Client: Let's open on the surface that the binder covers. The target is a bacterial stress-response A/B barrel domain-containing protein, and the binder is a nanobody. Which part of the target does it sit on, and what holds it there?
Target sequence: MSHHLVQILLPLFDNQHEPLPGELHEQVKAKLTHEFGGVTAYVQAPAEGRWKDAGDETRDEMVMYEAVVDELDPAWWAQYRIVLMSHFQQKDIMVRALPILRL
Starting design: DVQLVESGGGLVQPGGSLRLSCAYSGSISDIEIIDWYRQAPGKERELVAGIAPLKFGGADSTNYADSVKGRFTISRDSAKNTVYLQMNSLKPEDTAVYYCNALVLSSRKARTYWGQGTQVTVSS

Co-folded model of the target and the binder:
């Protein structure tokens, strides 16, 4: 009986400063809704570009997605992170799980 | 389950071209990535190219190993449930068994499926 809040931080722009297709974000919302019953998106990201490879004046508009997960499977999330890296053209994507008590 | 069937391999001279096909079937709605791998004799299997479908329209995401960039192109025909690998300017070092692989994220489980492979031989 363990619940986690999983947070995913994803860019609105690629590494060439071009807008990423909105369909990418629709797919994330659809996947998380299908797998976990819901998703919350924060369209104005709370974190600015402190990525390993982002050290310039790159536009840092981000979306944070949150999902409440019962029975966290780290292997599933590691593979999903790889999918997200491919779609969003990123060498690294922040995915983290915070233990929570769901009331 | 997902089933993958490769086809299109064969013998070709250096500088020639081949197109490989990977037909996928079964529980395909949860396929996240389809990759082409290859394995030359005595070597480890290596990633050649991958495609991650964009299910809400738009262009699929693609990636390539450095050794094949500019020569190989991966594409998908969703109506035929088939991924293609167009291989141009083939070199003897491209000789290998080519395998199709699918990553499925479904029912909170991650699974991979492999095809049986198709032989590509580049020789004078």

Consultant: Mostly a helical face, with a nearby loop at its edge. Trp76, Tyr80 and Val83 offer greasy and aromatic surface, while Glu23, Glu26, Glu35 and Asp73 make the surroundings acidic. Lys31 is a positive spot among them. In the starting binder, CDR1 brings Glu32 to Lys31 and Ile33 to Val83. CDR2 lays Leu54 and Phe56 around Glu23 and Gln27, and CDR3 places Leu105 on Trp76, Gln79 and Tyr80. Binder numbers simply count along the chain. Everything here, structures and outcomes alike, is computed: none of these binders has been made or tested, so every effect on binding is a prediction.

Client: The first candidate is Ser107Gly + Arg108Gly, two neighbors in CDR3. How does it compare with the start?

Consultant: Its predicted affinity increases, and it becomes the best design so far. Arg108 had a salt bridge with the target's Asp70, packed on Phe36 and bonded to Glu35 through both backbone and side chain. Gly108 keeps only the backbone hydrogen bond, but Gly107 adds another to Glu35, and the binder's Lys109 gains a salt bridge with Asp73. Perhaps the small glycines let the loop come close to Glu35; the pair can't tell us which one matters more.

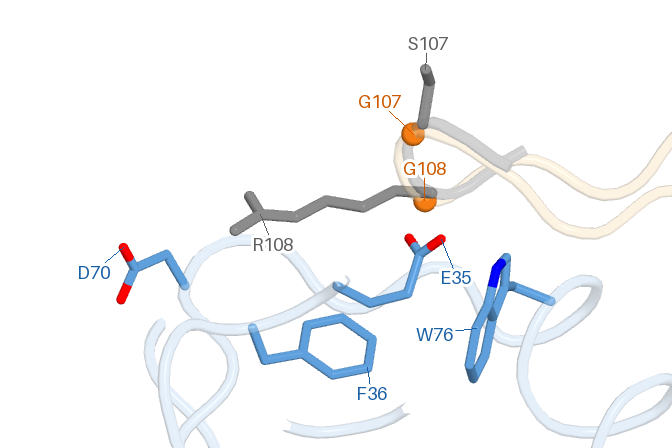
Ser107Gly and Arg108Gly near the target's Glu35, Phe36, Asp70 and Trp76, with the old side chains gray, the new ones orange and the target's residues blue. Dashes in these pictures mark polar contacts in a single prediction; only those that persist from model to model count as bonds in the text.

Client: Next, Leu103Arg + Gly107Tyr, both in CDR3. What happens?

Consultant: This one scores far below the best design so far, which stays in place. Before the change, Leu103 rested on the target's Gln79 and Gly107 held its backbone bond to Glu35. The model can't settle on a placement for the new pair, so there are no new contacts to read. Two bulky side chains arriving together may be too much for a closely placed loop, though neither is tested alone.

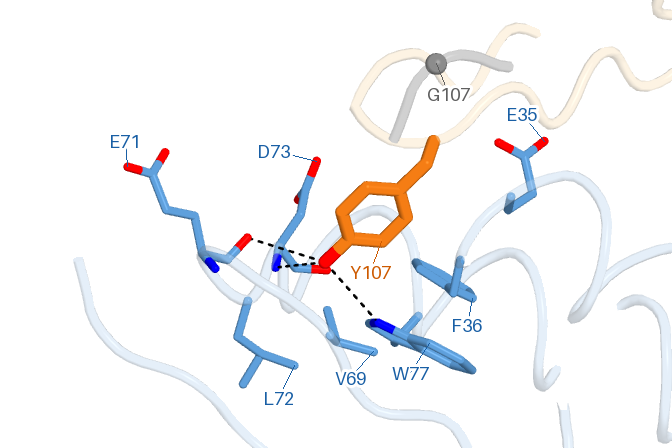
Gly107Tyr, shown with the target's Glu35, Phe36, Glu71 and Asp73.

Client: Then Ser29Tyr in CDR1 + Phe56Asn in CDR2. Better or worse?

Consultant: Predicted to be beneficial, so both mutations are carried forward. Phe56 lay against the target's Glu23, Glu26 and Ala30; Asn56 touches only Glu23, but its side chain hydrogen-bonds to that residue's backbone. A small polar group plausibly suits this acidic, water-facing edge better than an aromatic ring. Tyr29 makes just a light touch on Lys31, where Ser29 had no steady contact, and Leu54 now reaches His87 as well. The two mutations still share the credit.

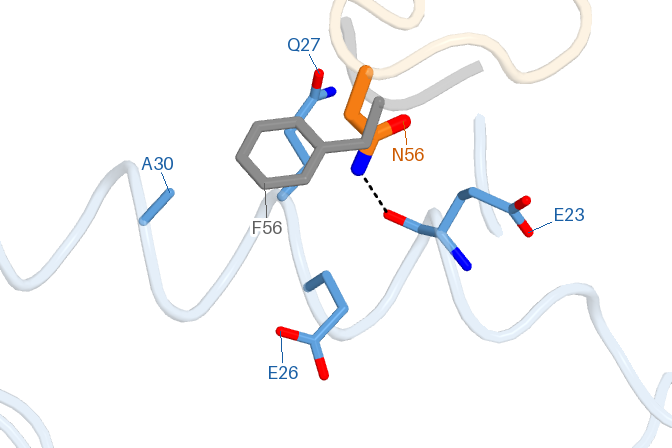
Phe56Asn beside the target's Glu23, Glu26, Gln27 and Ala30.

Client: What about Leu105Ile + Ser106Ile in CDR3?

Consultant: Strongly deleterious, according to the predictions, and the best design so far is unchanged. Leu105 is a central contact: it packs on the target's Trp76, Gln79 and Tyr80, and its backbone bonds to Lys31. Ser106 only grazes Glu35 and Trp76. With two isoleucines, no reliable placement emerges. Isoleucine is as greasy as leucine but branches nearer the backbone, so shape may be the problem at 105; the second mutation keeps that uncertain.

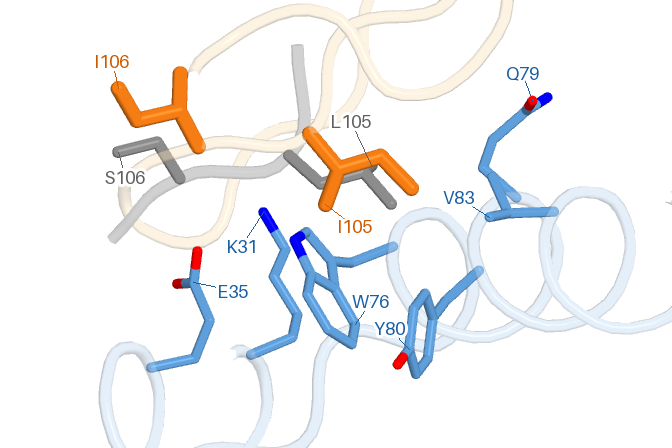
Leu105Ile and Ser106Ile around the target's Lys31, Glu35, Trp76, Gln79 and Tyr80.

Client: Now Ala52Gln in CDR2 + Leu103Thr in CDR3.

Consultant: The pair is predicted to bind more tightly and becomes the new best. Ala52 was only brushing the target's Ser86 and His87, whereas Gln52 hydrogen-bonds to Ser86, a natural use for a longer polar side chain. Thr103 still packs on Gln79, as Leu103 did. Elsewhere, Ala110 gains a backbone bond to Asp73, while Glu32 loses its packing on Val83 and Asp30 comes near the like-charged Glu35. The gain belongs to the pair, not to either mutation alone.

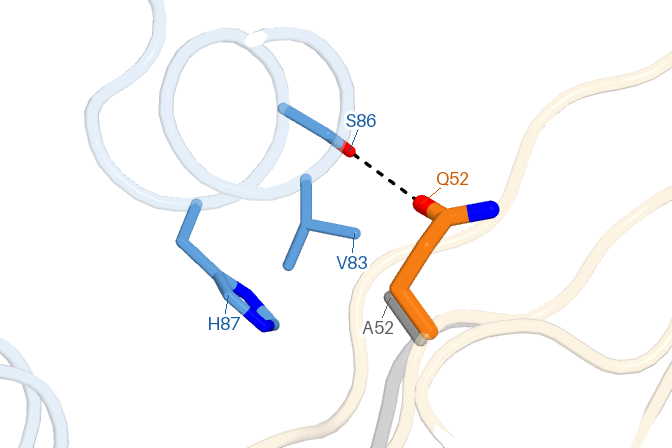
Ala52Gln near the target's Val83, Ser86 and His87.

Client: Leu54Phe + Asn56Asp, both in CDR2?

Consultant: Predicted affinity decreases sharply, so neither is kept. Phe54 covers the same target residues as Leu54 did: Glu23, Leu24, Gln27 and His87. Asp56, however, has no steady contact, and Asn56's bond to the Glu23 backbone is gone. A negative charge beside Glu23 and Glu26 is a likely handicap, but the larger ring at 54 could also contribute.

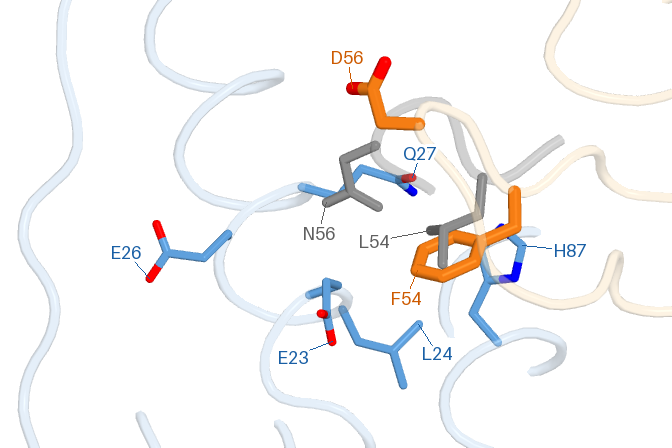
Leu54Phe and Asn56Asp facing the target's Glu23, Leu24, Glu26, Gln27 and His87.

Client: And Leu54Tyr in CDR2 + Lys109Tyr in CDR3?

Consultant: Far weaker binding is predicted, and the best design so far stands. It has Leu54 packed on Glu23, Leu24, Gln27 and His87, and Lys109 against Asp73. The altered binder isn't placed with any confidence. Replacing Lys109 removes a positive charge next to an acid, which may hurt, though the tyrosine at 54 is an equally open suspect.

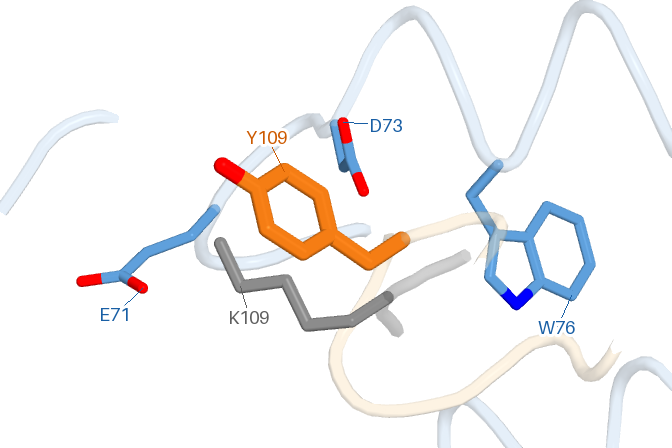
Lys109Tyr laid onto the earlier design's pose, near the target's Glu71, Asp73 and Trp76.

Client: Ile33Tyr in CDR1 + Gly108Ser in CDR3 is the next candidate.

Consultant: It scores far below the best design so far and is dropped. Ile33 packs on the target's Val83, grease against grease, and Gly108 gives a backbone bond to Glu35. The predicted complex loses its definition with both replaced. Tyrosine is bulkier and more polar than isoleucine, which may suit Val83 less well; the part played by Ser108 can't be separated.

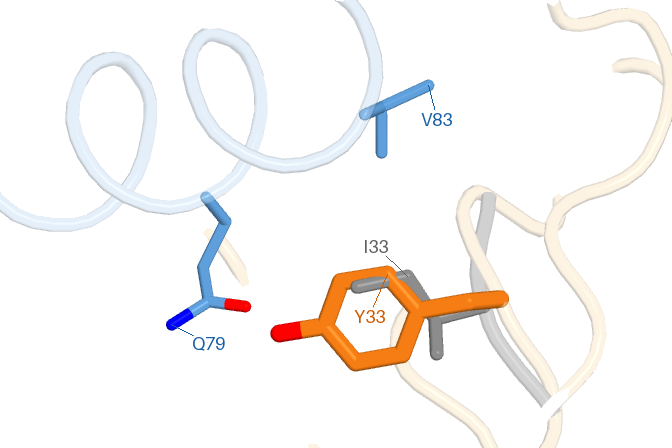
Ile33Tyr laid onto the earlier design's pose, beside the target's Gln79 and Val83.

Client: Does Ile33Pro in CDR1 + Leu54Ile in CDR2 fare differently?

Consultant: No, it too is predicted to be strongly deleterious, and the best design so far is kept. The same Val83 contact is at stake at 33, along with Leu54's packing on Glu23, Leu24, Gln27 and His87. Again the binder finds no dependable position. Proline stiffens the backbone and offers less greasy surface than isoleucine, a plausible cause, but Ile54 may share the blame.

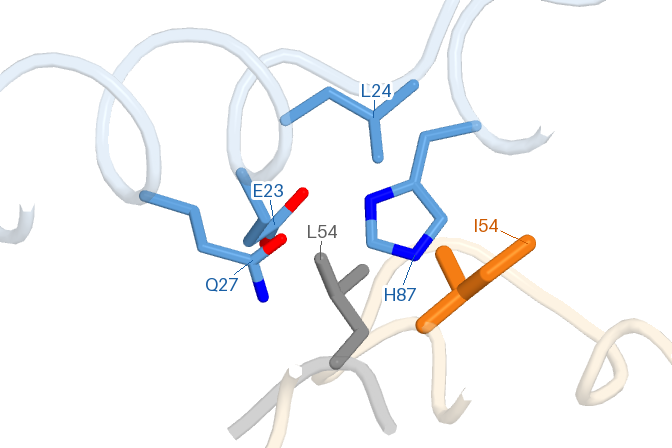
Leu54Ile by the target's Glu23, Leu24, Gln27 and His87.

Client: Tyr29Ile in CDR1 + Leu54Met in CDR2?

Consultant: That pair scores above the best design so far and replaces it. Met54 packs on the same four target residues as Leu54, and Ile29 lightly touches His34 as well as Lys31. Such small differences don't really explain the gain. Methionine's flexible, unbranched side chain might settle more easily on this mixed surface, but that is only an inference.

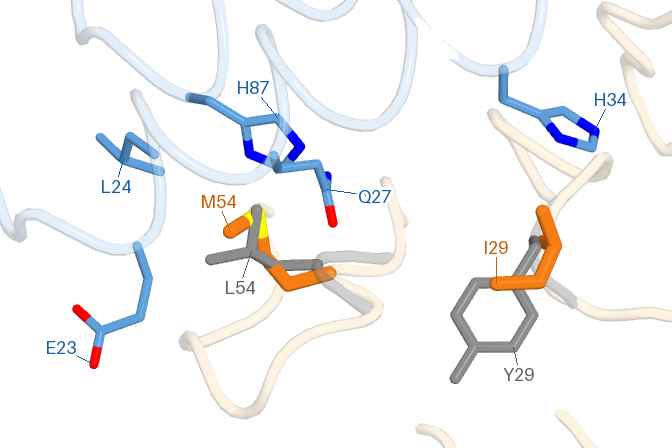
Tyr29Ile and Leu54Met with the target's Glu23, Leu24, Gln27, His34 and His87.

Client: Now try Pro53Thr in CDR2 + Ser106His in CDR3.

Consultant: Much weaker binding is expected, so the best design so far remains. Both original residues are minor players: Pro53 skims Gln27 and His87, and Ser106 skims Glu35 and Trp76. Yet the model no longer commits to a binding position. Contacts this slight don't account for so large a drop; histidine's extra bulk is one possible reason.

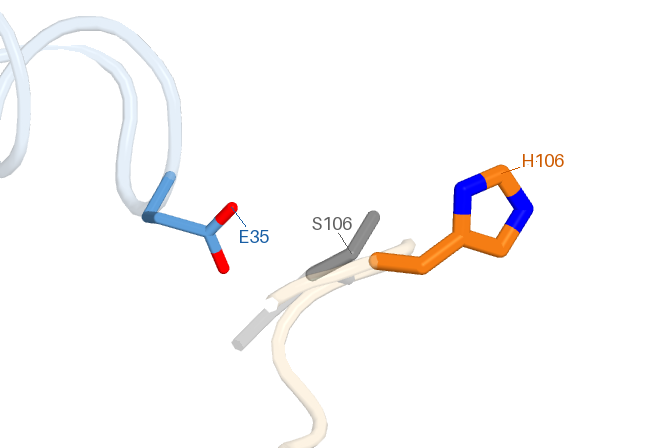
Ser106His laid onto the earlier design's pose, near the target's Glu35.

Client: Ile29Pro + Asp30Ser, side by side in CDR1. Asp30 sits close to Glu35, so does removing its charge help?

Consultant: Not in this combination: predicted affinity falls steeply, and neither mutation is retained. Ser30 does take away a negative charge near Glu35, but no trustworthy pose shows what replaces it. Pro29 may stiffen the loop enough to outweigh any relief. Asp30Ser alone remains an open question.

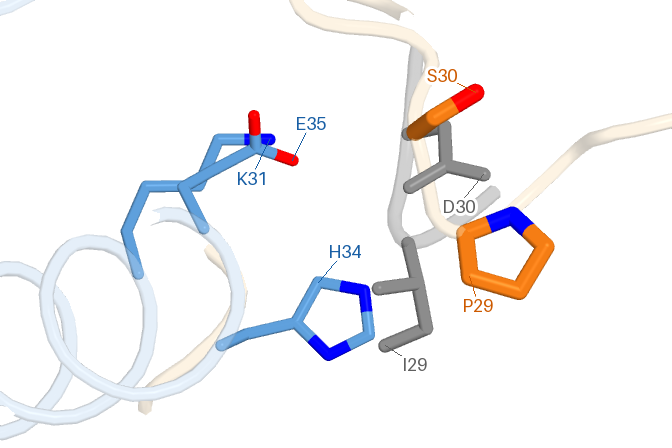
Ile29Pro and Asp30Ser laid onto the earlier design's pose, near the target's Lys31, His34 and Glu35.

Client: Met54Asn in CDR2 + Gly108Arg in CDR3, which brings back the original arginine?

Consultant: Predicted to be highly deleterious; the best design so far keeps Met54 and Gly108. Asn54 is shorter and more polar than the methionine that packs on Glu23, Leu24, Gln27 and His87, so lost packing is a reasonable guess. Arg108 served the starting design, but that loop had Ser107 beside it. Here the prediction gives no clear complex, and the two effects stay tangled.

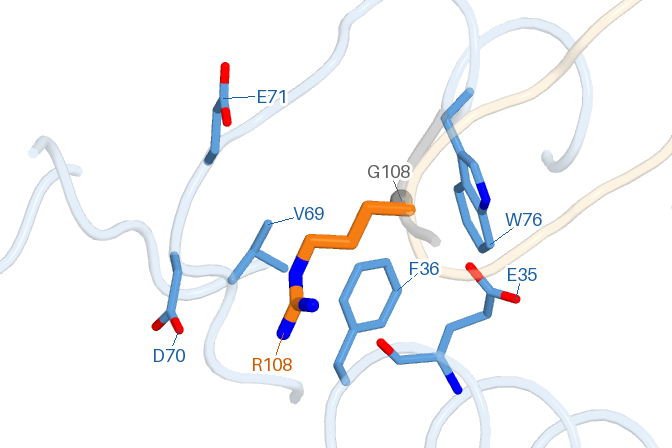
Gly108Arg laid onto the earlier design's pose, around the target's Glu35, Phe36, Asp70 and Trp76.

Client: Leu105Ile returns, now with Gly108Glu, both in CDR3.

Consultant: The outcome is far below the best design so far, which doesn't change. Leu105's packing on Trp76, Gln79 and Tyr80 is disturbed in some way the model can't resolve. Glu108 also puts a negative charge where Gly108 had bonded to Glu35, so like-charge repulsion is plausible. Leu105Ile has now failed with two different partners, which is suggestive but not proof.

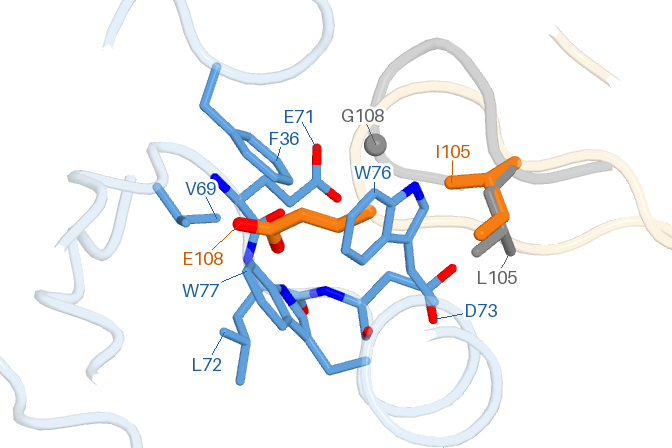
Leu105Ile and Gly108Glu laid onto the earlier design's pose, near the target's Phe36, Glu71, Asp73 and Trp76.

Client: Asn56His in CDR2 + Ser106Leu in CDR3?

Consultant: A large loss in predicted affinity, and no change to the best design so far. This time the contacts are readable. His56 leans on Gln27 and gives up Asn56's bond to the Glu23 backbone. Lys55's backbone bond to Gln27 and Ser61's bond to His87 disappear too, while Leu106 adds only a faint touch on His34. The lost hydrogen bonds probably matter, whichever mutation causes them.

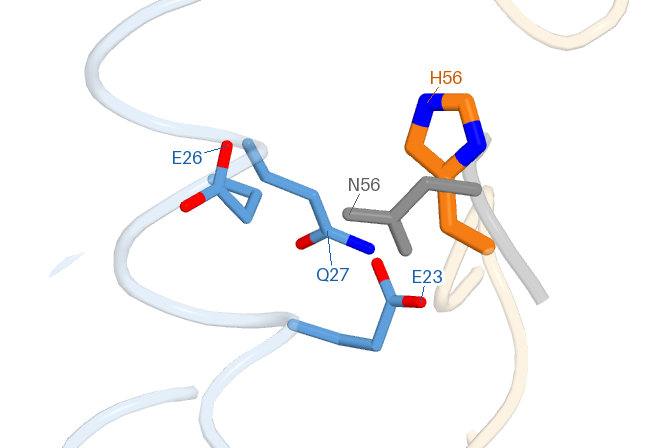
Asn56His by the target's Glu23, Glu26 and Gln27.

Client: Lys55Tyr in CDR2 + Ser106Thr in CDR3?

Consultant: It is predicted to bind more weakly, though the drop is less severe than most of the losses so far, and the best design so far holds. Tyr55 keeps the backbone bond to Gln27, Thr106 touches Glu35 and Trp76 as lightly as Ser106 did, and Pro53 even gains a backbone bond to Gln27. The contacts don't explain the loss.

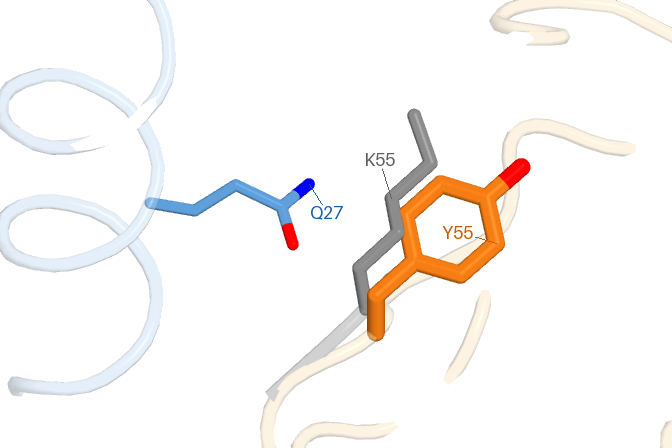
Lys55Tyr at the target's Gln27.

Client: Asn56Tyr in CDR2 + Lys109Gly in CDR3?

Consultant: Strongly deleterious by prediction, so Asn56 and Lys109 stay. The one bonds to the Glu23 backbone, and the other lies against Asp73. No convincing arrangement survives the swap. Gly109 removes a positive charge that suits an acidic neighbor, and Tyr56 restores an aromatic ring at the edge; either could be responsible.

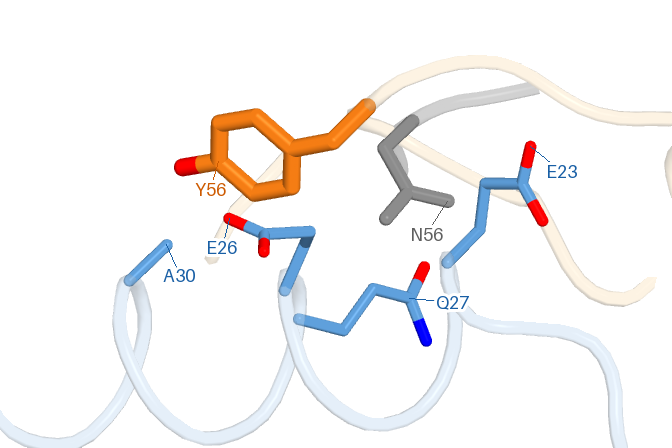
Asn56Tyr near the target's Glu23, Glu26, Gln27 and Ala30.

Client: And Gln52Gly + Lys55Arg, both in CDR2?

Consultant: Predicted binding is far weaker, and the best design so far is untouched. Gln52 packs on Val83 and hydrogen-bonds to Ser86; glycine has no side chain to do either. Arg55 keeps the positive charge of Lys55, so the loss at 52 looks the likelier cause, but the model offers no firm pose to confirm it.

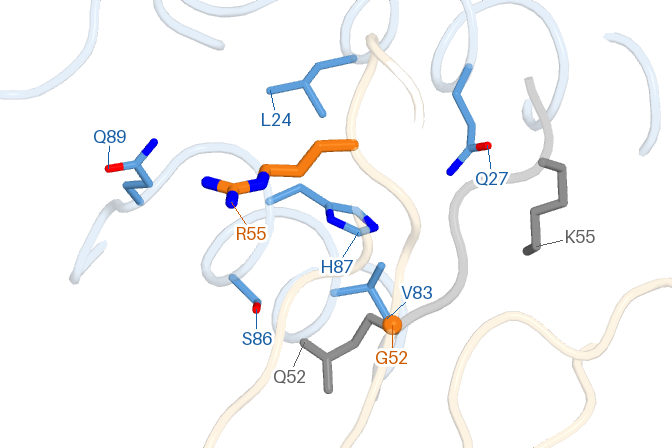
Gln52Gly and Lys55Arg laid onto the earlier design's pose, near the target's Gln27, Val83, Ser86 and His87.

Client: Which design comes out on top overall?

Consultant: The Tyr29Ile + Leu54Met candidate, which scores far above the start. Relative to the starting design, it carries Ser29Ile, Ala52Gln, Leu54Met, Phe56Asn, Leu103Thr, Ser107Gly and Arg108Gly.
Final design: DVQLVESGGGLVQPGGSLRLSCAYSGSIIDIEIIDWYRQAPGKERELVAGIQPMKNGGADSTNYADSVKGRFTISRDSAKNTVYLQMNSLKPEDTAVYYCNATVLSGGKARTYWGQGTQVTVSS

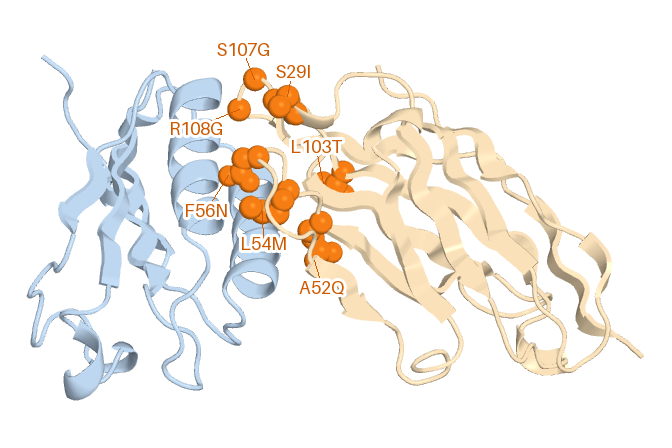
The whole final complex, with the target in pale blue, the binder in pale orange and the side chains that differ from the start as orange spheres.

Client: So what does this target want from a binder?

Consultant: The predictions favor a greasy center with polar contacts around it. Leu105 belongs on Trp76, Gln79 and Tyr80, and Ile33 on Val83; their replacements all fail, though always in company. At 54, a flexible greasy side chain does best: methionine follows leucine, while phenylalanine, tyrosine, isoleucine and asparagine all sit in losing pairs.

Client: And around that center?

Consultant: Small or medium polar side chains that can hydrogen-bond: Gln52 for Ser86 and Asn56 for the Glu23 backbone. Aspartate, histidine and tyrosine at 56 all lose, so avoid adding negative charge or bulk there. Glu32 pairs with Lys31, and Lys109 suits Asp73. In CDR3, keep glycine at 107 and 108, where backbone bonds meet Glu35, and a small serine at 106. Thr103 is enough against Gln79. Since every candidate changes two residues, treat these as well-supported leanings and test single mutations before relying on any one of them.